Mutating a nanobody against a bacterial repeat domain-containing protein

The target was a bacterial repeat domain-containing protein: MRNGWYTDGEKLSEDLPYTFNTSDWLPTQGVTDTLPIVAWFPPVFYHFNVVANPPEGGEVMESGVFIYGAPMTLGAIPNDNYVFRNWTFEGAEFSDNPLWEGNSTFFLARSTCIGCTEFTIVGNFDLDVPDTITVNLRAEPPEGGEVSGGGKFSKGSSTTISAVPNSGYEFSGWYFDPCGSPFSDSQTLTLSNLQVDWALFASFHKPF

The starting binder was a nanobody, numbered here sequentially along its chain: EVQLVESGGGLVQAGGSLRLSCVASGITTSGSPMAWYRQPPGNERDWVATIIGDNIYYADSVKGRFTVSRDNAKNTLYLQMNSLEPEDTATYYCWDQKNDIWGQGTLVTVSS

Co-folded model of the target and the binder:
């Protein structure tokens, strides 16, 4: 049986929408009756386009062509500094789709949109960059002195760090790496426009 | 997995220029303090420059002659070295502080 509108096994039309005049079916003697009309539809193929938002946020899968009611698997793998948030859909609503916030899910390819055959599924990623940054300070050796001014700060803010030698020690400088020349030889230093985490140590030495 | 690869070193006459590259893979250069260090023959590794956030810091010995830049699309850190002096002869290393990863280095030789 081909797609179309049928009554009692007899094909009425292949038109979508089907329009008919009820007077063509009414009894001439004013008797009311019920006209059963059945719609038959062929399988619908869906084209799913699975994309990342933003594109640099991660890898997403699986674009493809699916028959109506077929199970479809979605997968997302975040890139560095991103976290997966959720899946969203463009072009149609899917009645059996669980809105998963996890990196992996599946759903049945069923749409309530008549005539829709192309859909976009968006894997949304958020940049996992905290609103704060951390300034990590340490003394080297730990008994050589005291450091202050570290901790958590809002992005774009400033802090003043300080290094005070303990008795018997002298300040040698602030360092990013244990080797080489100091970043600064000033005991007090202002770090401005904090955008990412900092790690510094204050080096101390015994004079002779 | 995480890797830094330096290139662009070579032999150059005093007063000349070179541009070093540090290509990162497995990390992004913008999310970590990144630095250039150099090790002169027979000497300790020495700090050259650091880029952290939008800020760039230079050692006094290279200030005004060396420039750090970053290309986020290529995930690459650059060191432009101008007015090179024989004292700049060293193996130059790229460093990612967050992961404590060093490149293998690129040799720069400045002849008089």
């Amino acid at each position: 049986m081909r797609n179309g509108w049928y009554t009692d096994g007899e094909k009425l039309s292949e038109d979508l929408p089907y329009t008919f005049n009820t007077s063509d079916w009414l009894p001439t003697q004013g008797v009311t009756d019920t006209l059963p009309i059945v719609a038959w539809f062929p399988p619908v193929f869906y084209h799913f386009n699975v994309v990342a938002n933003p594109p640099e946020g991660g890898e997403v899968m699986e674009s493809g062509v699916f028959i109506y009611g077929a199970p479809m698997t979605l997968g997302a793998i975040p890139n560095d500094n991103y976290v997966f948030r959720n899946w969203t859909f463009e072009g149609a609503e899917f009645s059996d789709n669980p809105l998963w916030e996890g990196n992996s899910t599946f759903f049945l390819a069923r749409s309530t949109c008549i005539g829709c055959t192309e859909f976009t599924i968006v894997g949304n990623f958020d940049l996992d960059v905290p609103d704060t940054i951390t300034v990590n300070l340490r003394a080297e050796p730990p008994e050589g002195g005291e450091v202050s001014g570290g901790g958590k700060f809002s992005k774009g803010s400033s802090t003043t760090i300080s290094a005070v030698p303990n008795s018997g020690y002298e300040f040698s400088g602030w360092y990013f790496d244990p080797c080489g020349s100091p970043f600064s030889d000033s005991q007090t230093l202002t770090l401005s426009n904090l955008q990412v985490d900092w790690a510094l140590f204050a080096s101390f030495h015994k004079p002779f | 997995e995480v890797q830094l690869v330096e290139s662009g070193g070579g032999l150059v006459q005093a007063g000349g220029s070179l541009r070093l590259s540090c290509v990162a893979s497995g990390i992004t250069t913008s999310g970590s303090p990144m630095a250039w260090y150099r090790q002169p023959p027979g000497n300790e590794r020495d700090w050259v420059a650091t880029i952290i956030g939008d800020n760039i810091y230079y050692a006094d010995s290279v200030k005004g002659r060396f420039t750090v830049s970053r290309d986020n699309a290529k995930n690459t850190l650059y060191l432009q070295m101008n007015s090179l002096e024989p004292e700049d002869t060293a193996t130059y290393y790229c460093w990612d502080q967050k992961n404590d990863i060093w490149g293998q280095g690129t040799l720069v030789t400045v002849s008089s």

All structures and outcomes below were computed predictions, and none was measured.

The first mutant combined P33K, I52P and D54G. In the starting binder, Ile52 of CDR2 rested against target Trp198, Pro33 of CDR1 grazed target Val196 and Asp197, and Asp54 grazed target Asn193 and Gln195. The mutant was a far poorer predicted binder, so the starting design remained the incumbent. No reliable binding geometry emerged, and the blame could not be divided among the mutations.

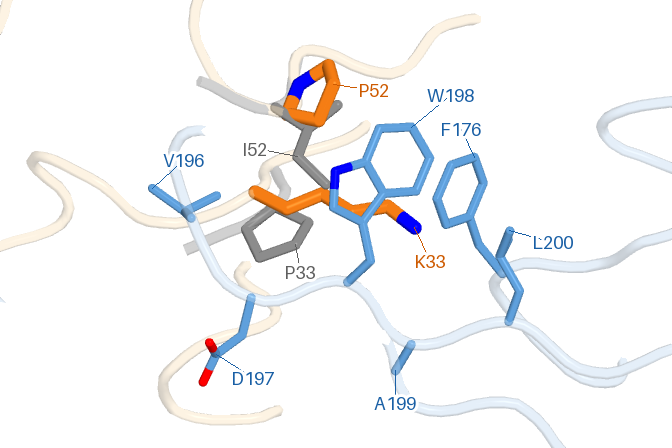
P33K and I52P overlaid on the incumbent's pose near target Phe176, Asp197 and Trp198, with old side chains gray, new ones orange and target residues blue. These views use one predicted model apiece and draw its polar contacts as dashes; the text goes by what most predictions agree on, which may be fewer bonds.

Y57I replaced a CDR2 tyrosine that lay against target Phe183 and Trp198. It was predicted to be severely damaging. The binder could no longer be placed with confidence, perhaps because a short, branched isoleucine could not cover two target rings as a flat aromatic side chain did.

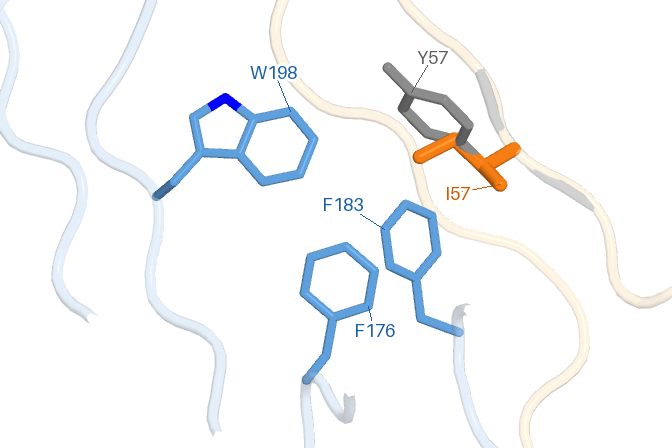
Y57I overlaid on the incumbent's pose beside target Phe176, Phe183 and Trp198.

P33K was then made alone, at the proline that brushed target Val196 and Asp197. The predicted loss was large, and the complex was left without a dependable arrangement. This mutation was thus sufficient for a loss like that of the first mutant. Although target Asp197 offered an opposite charge, lysine probably suited the nearby rings of target Phe176 and Trp198 poorly.

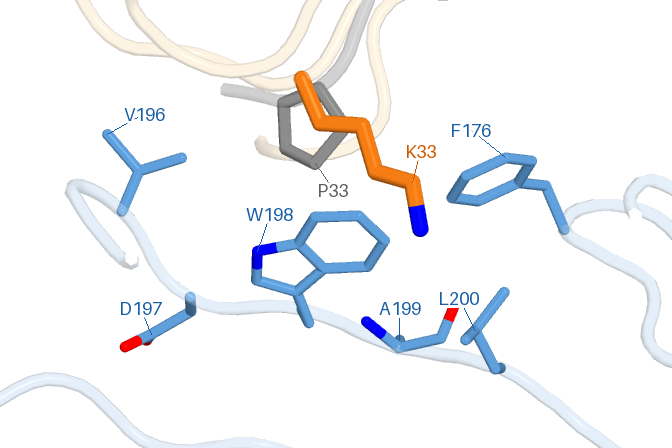
P33K set on the incumbent's pose near target Phe176, Val196, Asp197 and Trp198.

The next mutant carried P33G, I52V and N55Q. Besides changing the same proline, it shortened the isoleucine on target Trp198 and lengthened Asn55, which hydrogen-bonded to the backbone of target Ser192. The predicted effect was strongly negative. Its contacts could not be assigned. Glycine may have loosened CDR1, but either CDR2 mutation could also have contributed.

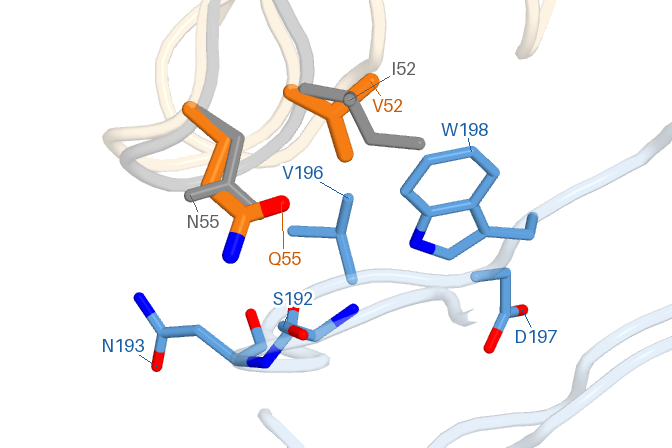
I52V and N55Q overlaid on the incumbent's pose near target Ser192, Asn193 and Trp198.

T29F, S32A and D100Q altered two CDR1 residues with no consistent target contact and a CDR3 aspartate close to the like charge of target Asp177. The combination was predicted to be highly deleterious, and its position on the target was uncertain. The old contacts did not explain this, since removing a repulsion would ordinarily help.

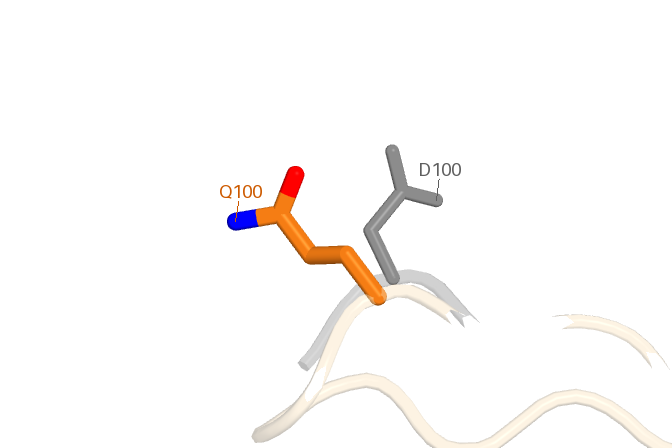
D100Q set on the incumbent's pose, with no target residue near enough to draw.

G53N, N55H and Q97I came together. Binder Gly53 lightly touched target Gln195 and Val196, Asn55 bonded to the backbone of target Ser192, and Gln97 of CDR3 hydrogen-bonded to the backbone of target Phe176 and Ala199. A large predicted loss followed, with no trustworthy model of the complex. An isoleucine side chain cannot make glutamine's hydrogen bonds, which was one possible cause among several.

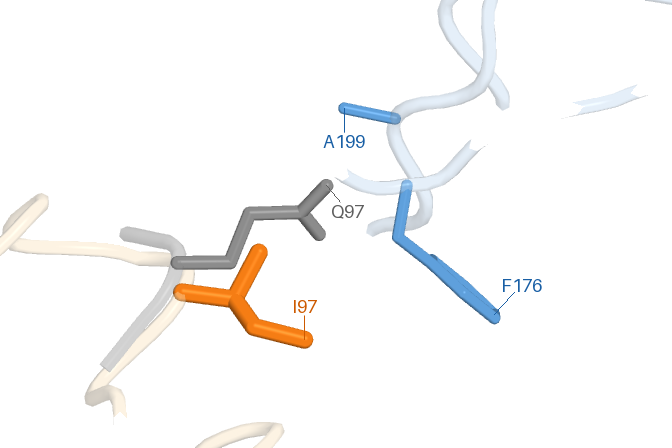
Q97I overlaid on the incumbent's pose beside target Phe176 and Ala199.

Another mutant joined G31N, G53N and Y57F. Both binder glycines skimmed target Val196, Gly53 also reached target Gln195, and the tyrosine leaned on target Phe183 and Trp198. This was a much poorer predicted binder, and its interface was poorly defined. Glycine fits tight spaces and unusual backbone angles, so replacing either one might have strained a loop.

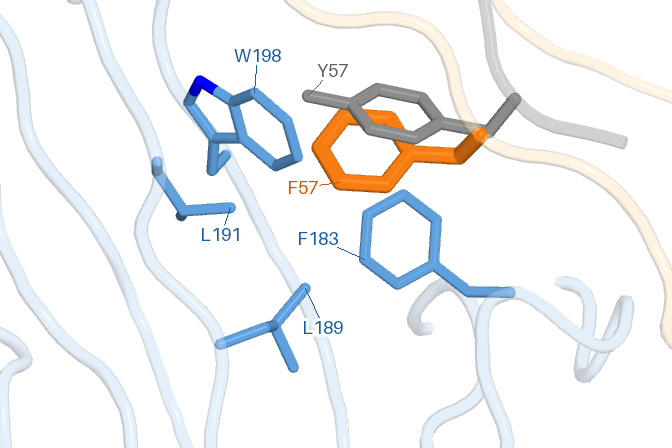
Y57F with target Phe183, Leu189, Leu191 and Trp198.

S30G, P33G and G53E changed residues that all made glancing contact with target Val196, with Pro33 also near target Asp197 and Gly53 near target Gln195. The set was predicted to be very damaging, and the starting design was still the incumbent. No clear binding mode was found. Extra flexibility in CDR1, or a new negative charge in the vicinity of target Asp197, may have been responsible.

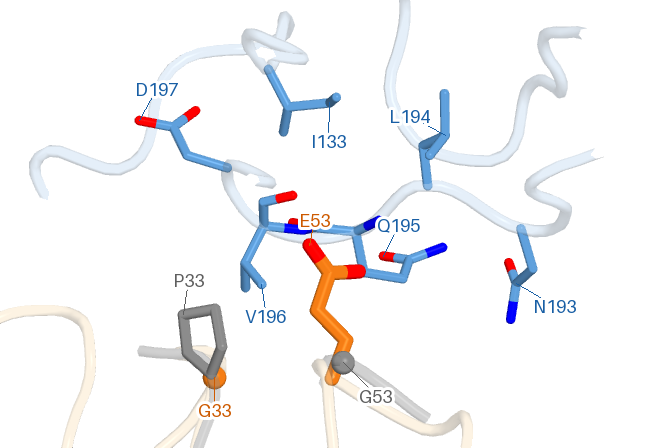
G53E and P33G set on the incumbent's pose near target Gln195, Val196 and Asp197.

Y57F on its own removed just the hydroxyl from the ring lying against target Phe183 and Trp198. It was predicted to be beneficial, and this mutant became the incumbent. Binder Phe57 kept both partners and added target Phe176. Elsewhere, binder Asn55 settled against target Trp198, and binder Asp100 was no longer close to target Asp177. Taken with Y57I, this suggested that the site favored an aromatic ring, preferably without a polar tip. It also placed the earlier loss of the triple mutant containing Y57F on G31N, G53N or both.

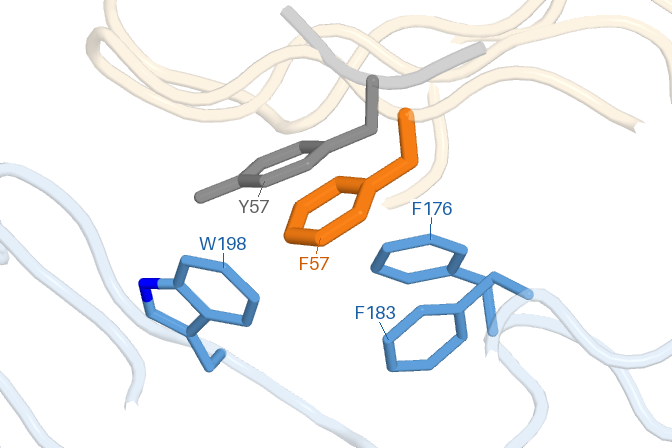
Y57F among target Phe176, Phe183 and Trp198.

G31Y, made on the new incumbent, put a large ring where glycine had just reached target Val196. Its predicted effect was sharply negative. The binder had no convincing placement, possibly because this part of CDR1 lacked room for so bulky a side chain.

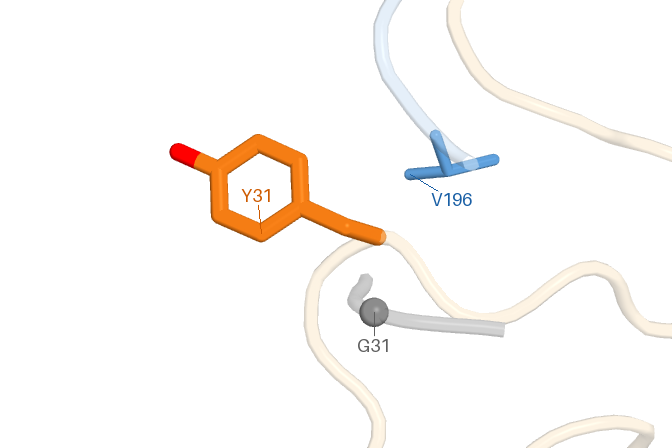
G31Y overlaid on the incumbent's pose beside target Val196.

T50I, G53A and Q97N followed. Binder Thr50 sat against target Phe176, Gly53 brushed target Gln195 and Val196, and Gln97 bonded to the backbone of target Phe176 and Ala199. The result was a far poorer predicted binder, whose contacts were too uncertain to read. Asparagine may have been too short to preserve the backbone bonds, although, as with Q97I, the simultaneous replacement of Gly53 clouded that interpretation.

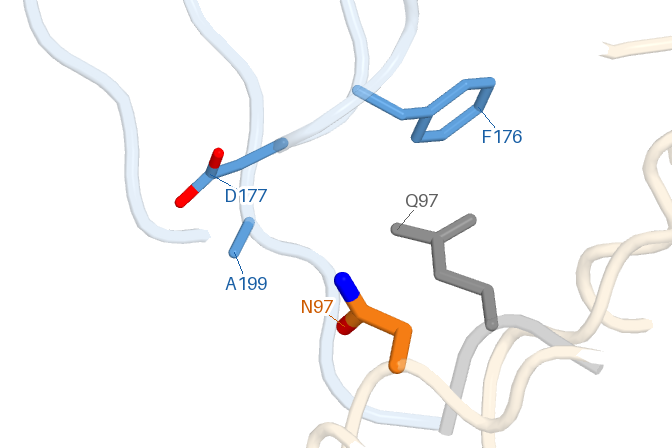
Q97N with target Phe176, Asp177 and Ala199.

S32N, P33L and I52A were introduced together. In the incumbent, Ser32 had no lasting target contact, Pro33 grazed target Asp197, and Ile52 lay against target Phe176, Val196 and Trp198. The predicted gain was large, and all three mutations passed into the incumbent alongside Y57F. Binder Leu33 now pressed on target Phe176 and Trp198, Ala52 kept contact with target Trp198, and Asn32 just reached target Val196. Binder Gln97 also gained packing against target Ala199. Leucine plausibly covered the aromatic patch while the smaller alanine made room for it, but no mutant separated their contributions.

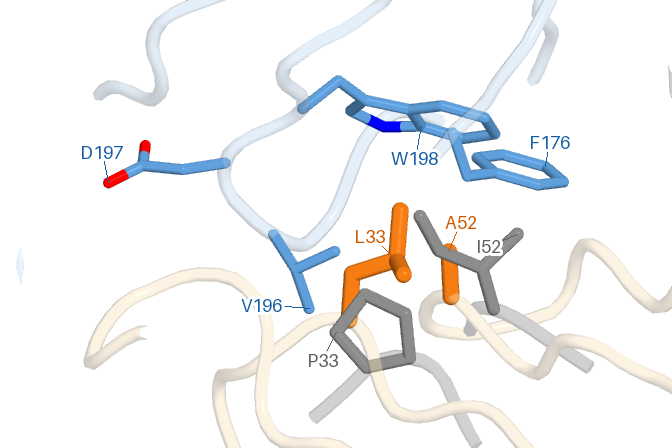
I52A and P33L with target Phe176, Val196, Asp197 and Trp198.

The next mutant carried G31R, N32Y and A52K. Binder Gly31 lightly touched target Val196 and Asp197, Asn32 skimmed target Val196, and Ala52 rested on target Trp198. These mutations were predicted to be strongly deleterious, and no reliable complex was obtained. A long, charged lysine in place of alanine against tryptophan was a likely difficulty, as was another bulky residue at binder position 31.

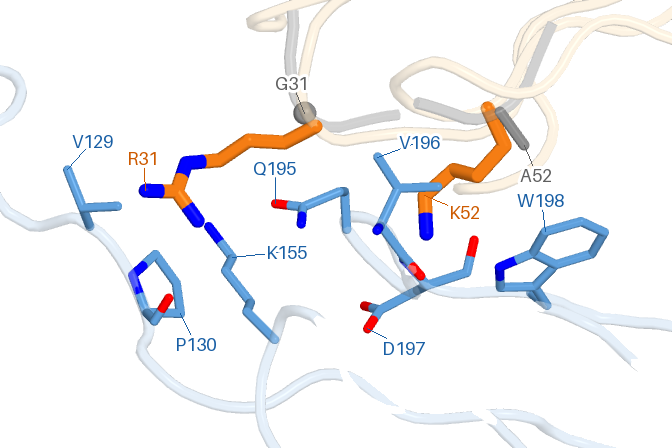
A52K and G31R overlaid on the incumbent's pose near target Val129, Val196, Asp197 and Trp198.

L33R exchanged the leucine lying on target Phe176 and Trp198 for arginine. This single mutation brought a large predicted loss and left the binding geometry unresolved. It echoed P33K: in two different backgrounds, a long cationic side chain at binder position 33 appeared incompatible with the hydrophobic surface opposite, probably because burying a charge is costly.

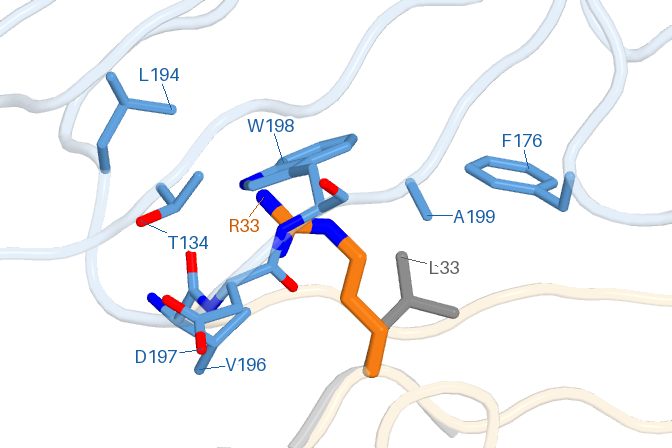
L33R set on the incumbent's pose near target Phe176, Asp197 and Trp198.

G31N, N32F and N55S were then combined. Binder Gly31 grazed target Val196 and Asp197, Asn32 grazed target Val196, and Asn55 both bonded to the backbone of target Ser192 and leaned on target Trp198. The mutant was a better predicted binder and became the incumbent. Its new residues made only light contacts: Asn31 with target Val129 and Val196, Phe32 with target Asn81 and Val196, and Ser55 with target Ser192 and Asn193. Binder Lys98 gained a salt bridge to target Asp197, while binder Asp54 lost a hydrogen bond to target Asn193 and Phe57 lost its packing on target Phe176. The benefit may therefore have come indirectly, from a shift of the loops, and could not be credited to one mutation. The presence of Asn31 here made G53N the likelier problem in the earlier mutant that contained both.

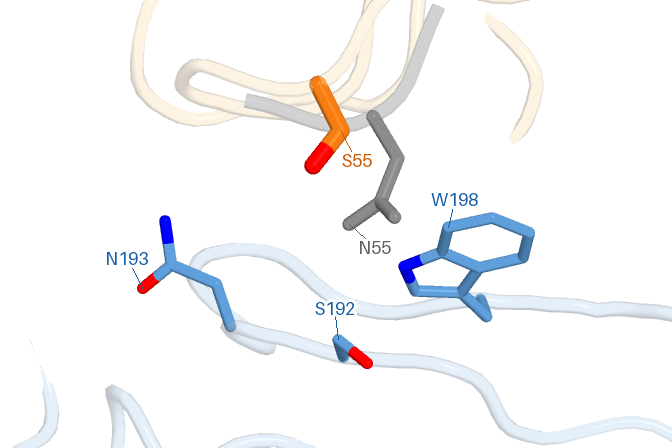
N55S with target Ser192, Asn193 and Trp198.

This incumbent was the best design overall and a far better predicted binder than the start, with a confidently modelled interface. It carried G31N, N32F, P33L, I52A, N55S and Y57F, position 32 having passed from serine through asparagine to phenylalanine.

Its sequence was: EVQLVESGGGLVQAGGSLRLSCVASGITTSNFLMAWYRQPPGNERDWVATIAGDSIFYADSVKGRFTVSRDNAKNTLYLQMNSLEPEDTATYYCWDQKNDIWGQGTLVTVSS

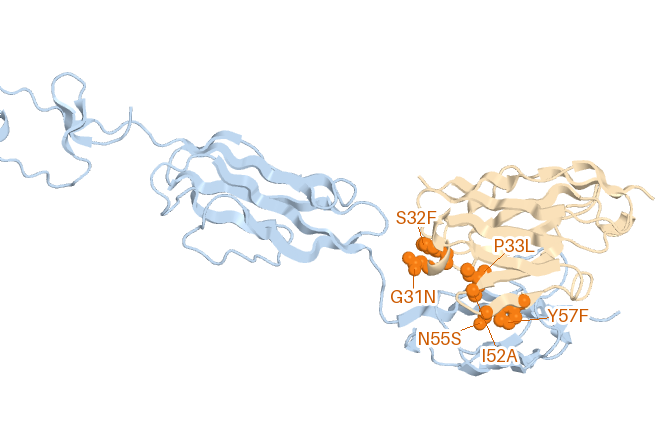
The whole final complex, with the target pale blue, the binder pale orange and side chains that differ from the start as orange spheres.

The predictions favored a binder that covered target Phe176, Phe183 and Trp198 with uncharged, mostly hydrophobic side chains. Phenylalanine was preferred at binder position 57, and leucine at 33 did well together with a small alanine at 52. Binder Trp47, Thr50 and Trp95 completed this cover, although none was mutated alone.

Polar contacts surrounded that core in the final model. Binder Gln97 hydrogen-bonded to the backbone of target Phe176 and Ala199, Asp54 bonded to target Gln195, and Lys98 paired with target Asp197. The binder's framework residues Tyr37, Arg45 and Asp46 bonded to target Asp177, Gly180 and Ser181, respectively, with Arg45 doing so through its backbone.

The predictions most clearly disfavored a positive charge at binder position 33, isoleucine in place of the ring at 57, and tyrosine at 31. More tentatively, they favored keeping binder Gly53 and Gln97, since every mutant that altered either was a much poorer predicted binder, though always with other mutations present.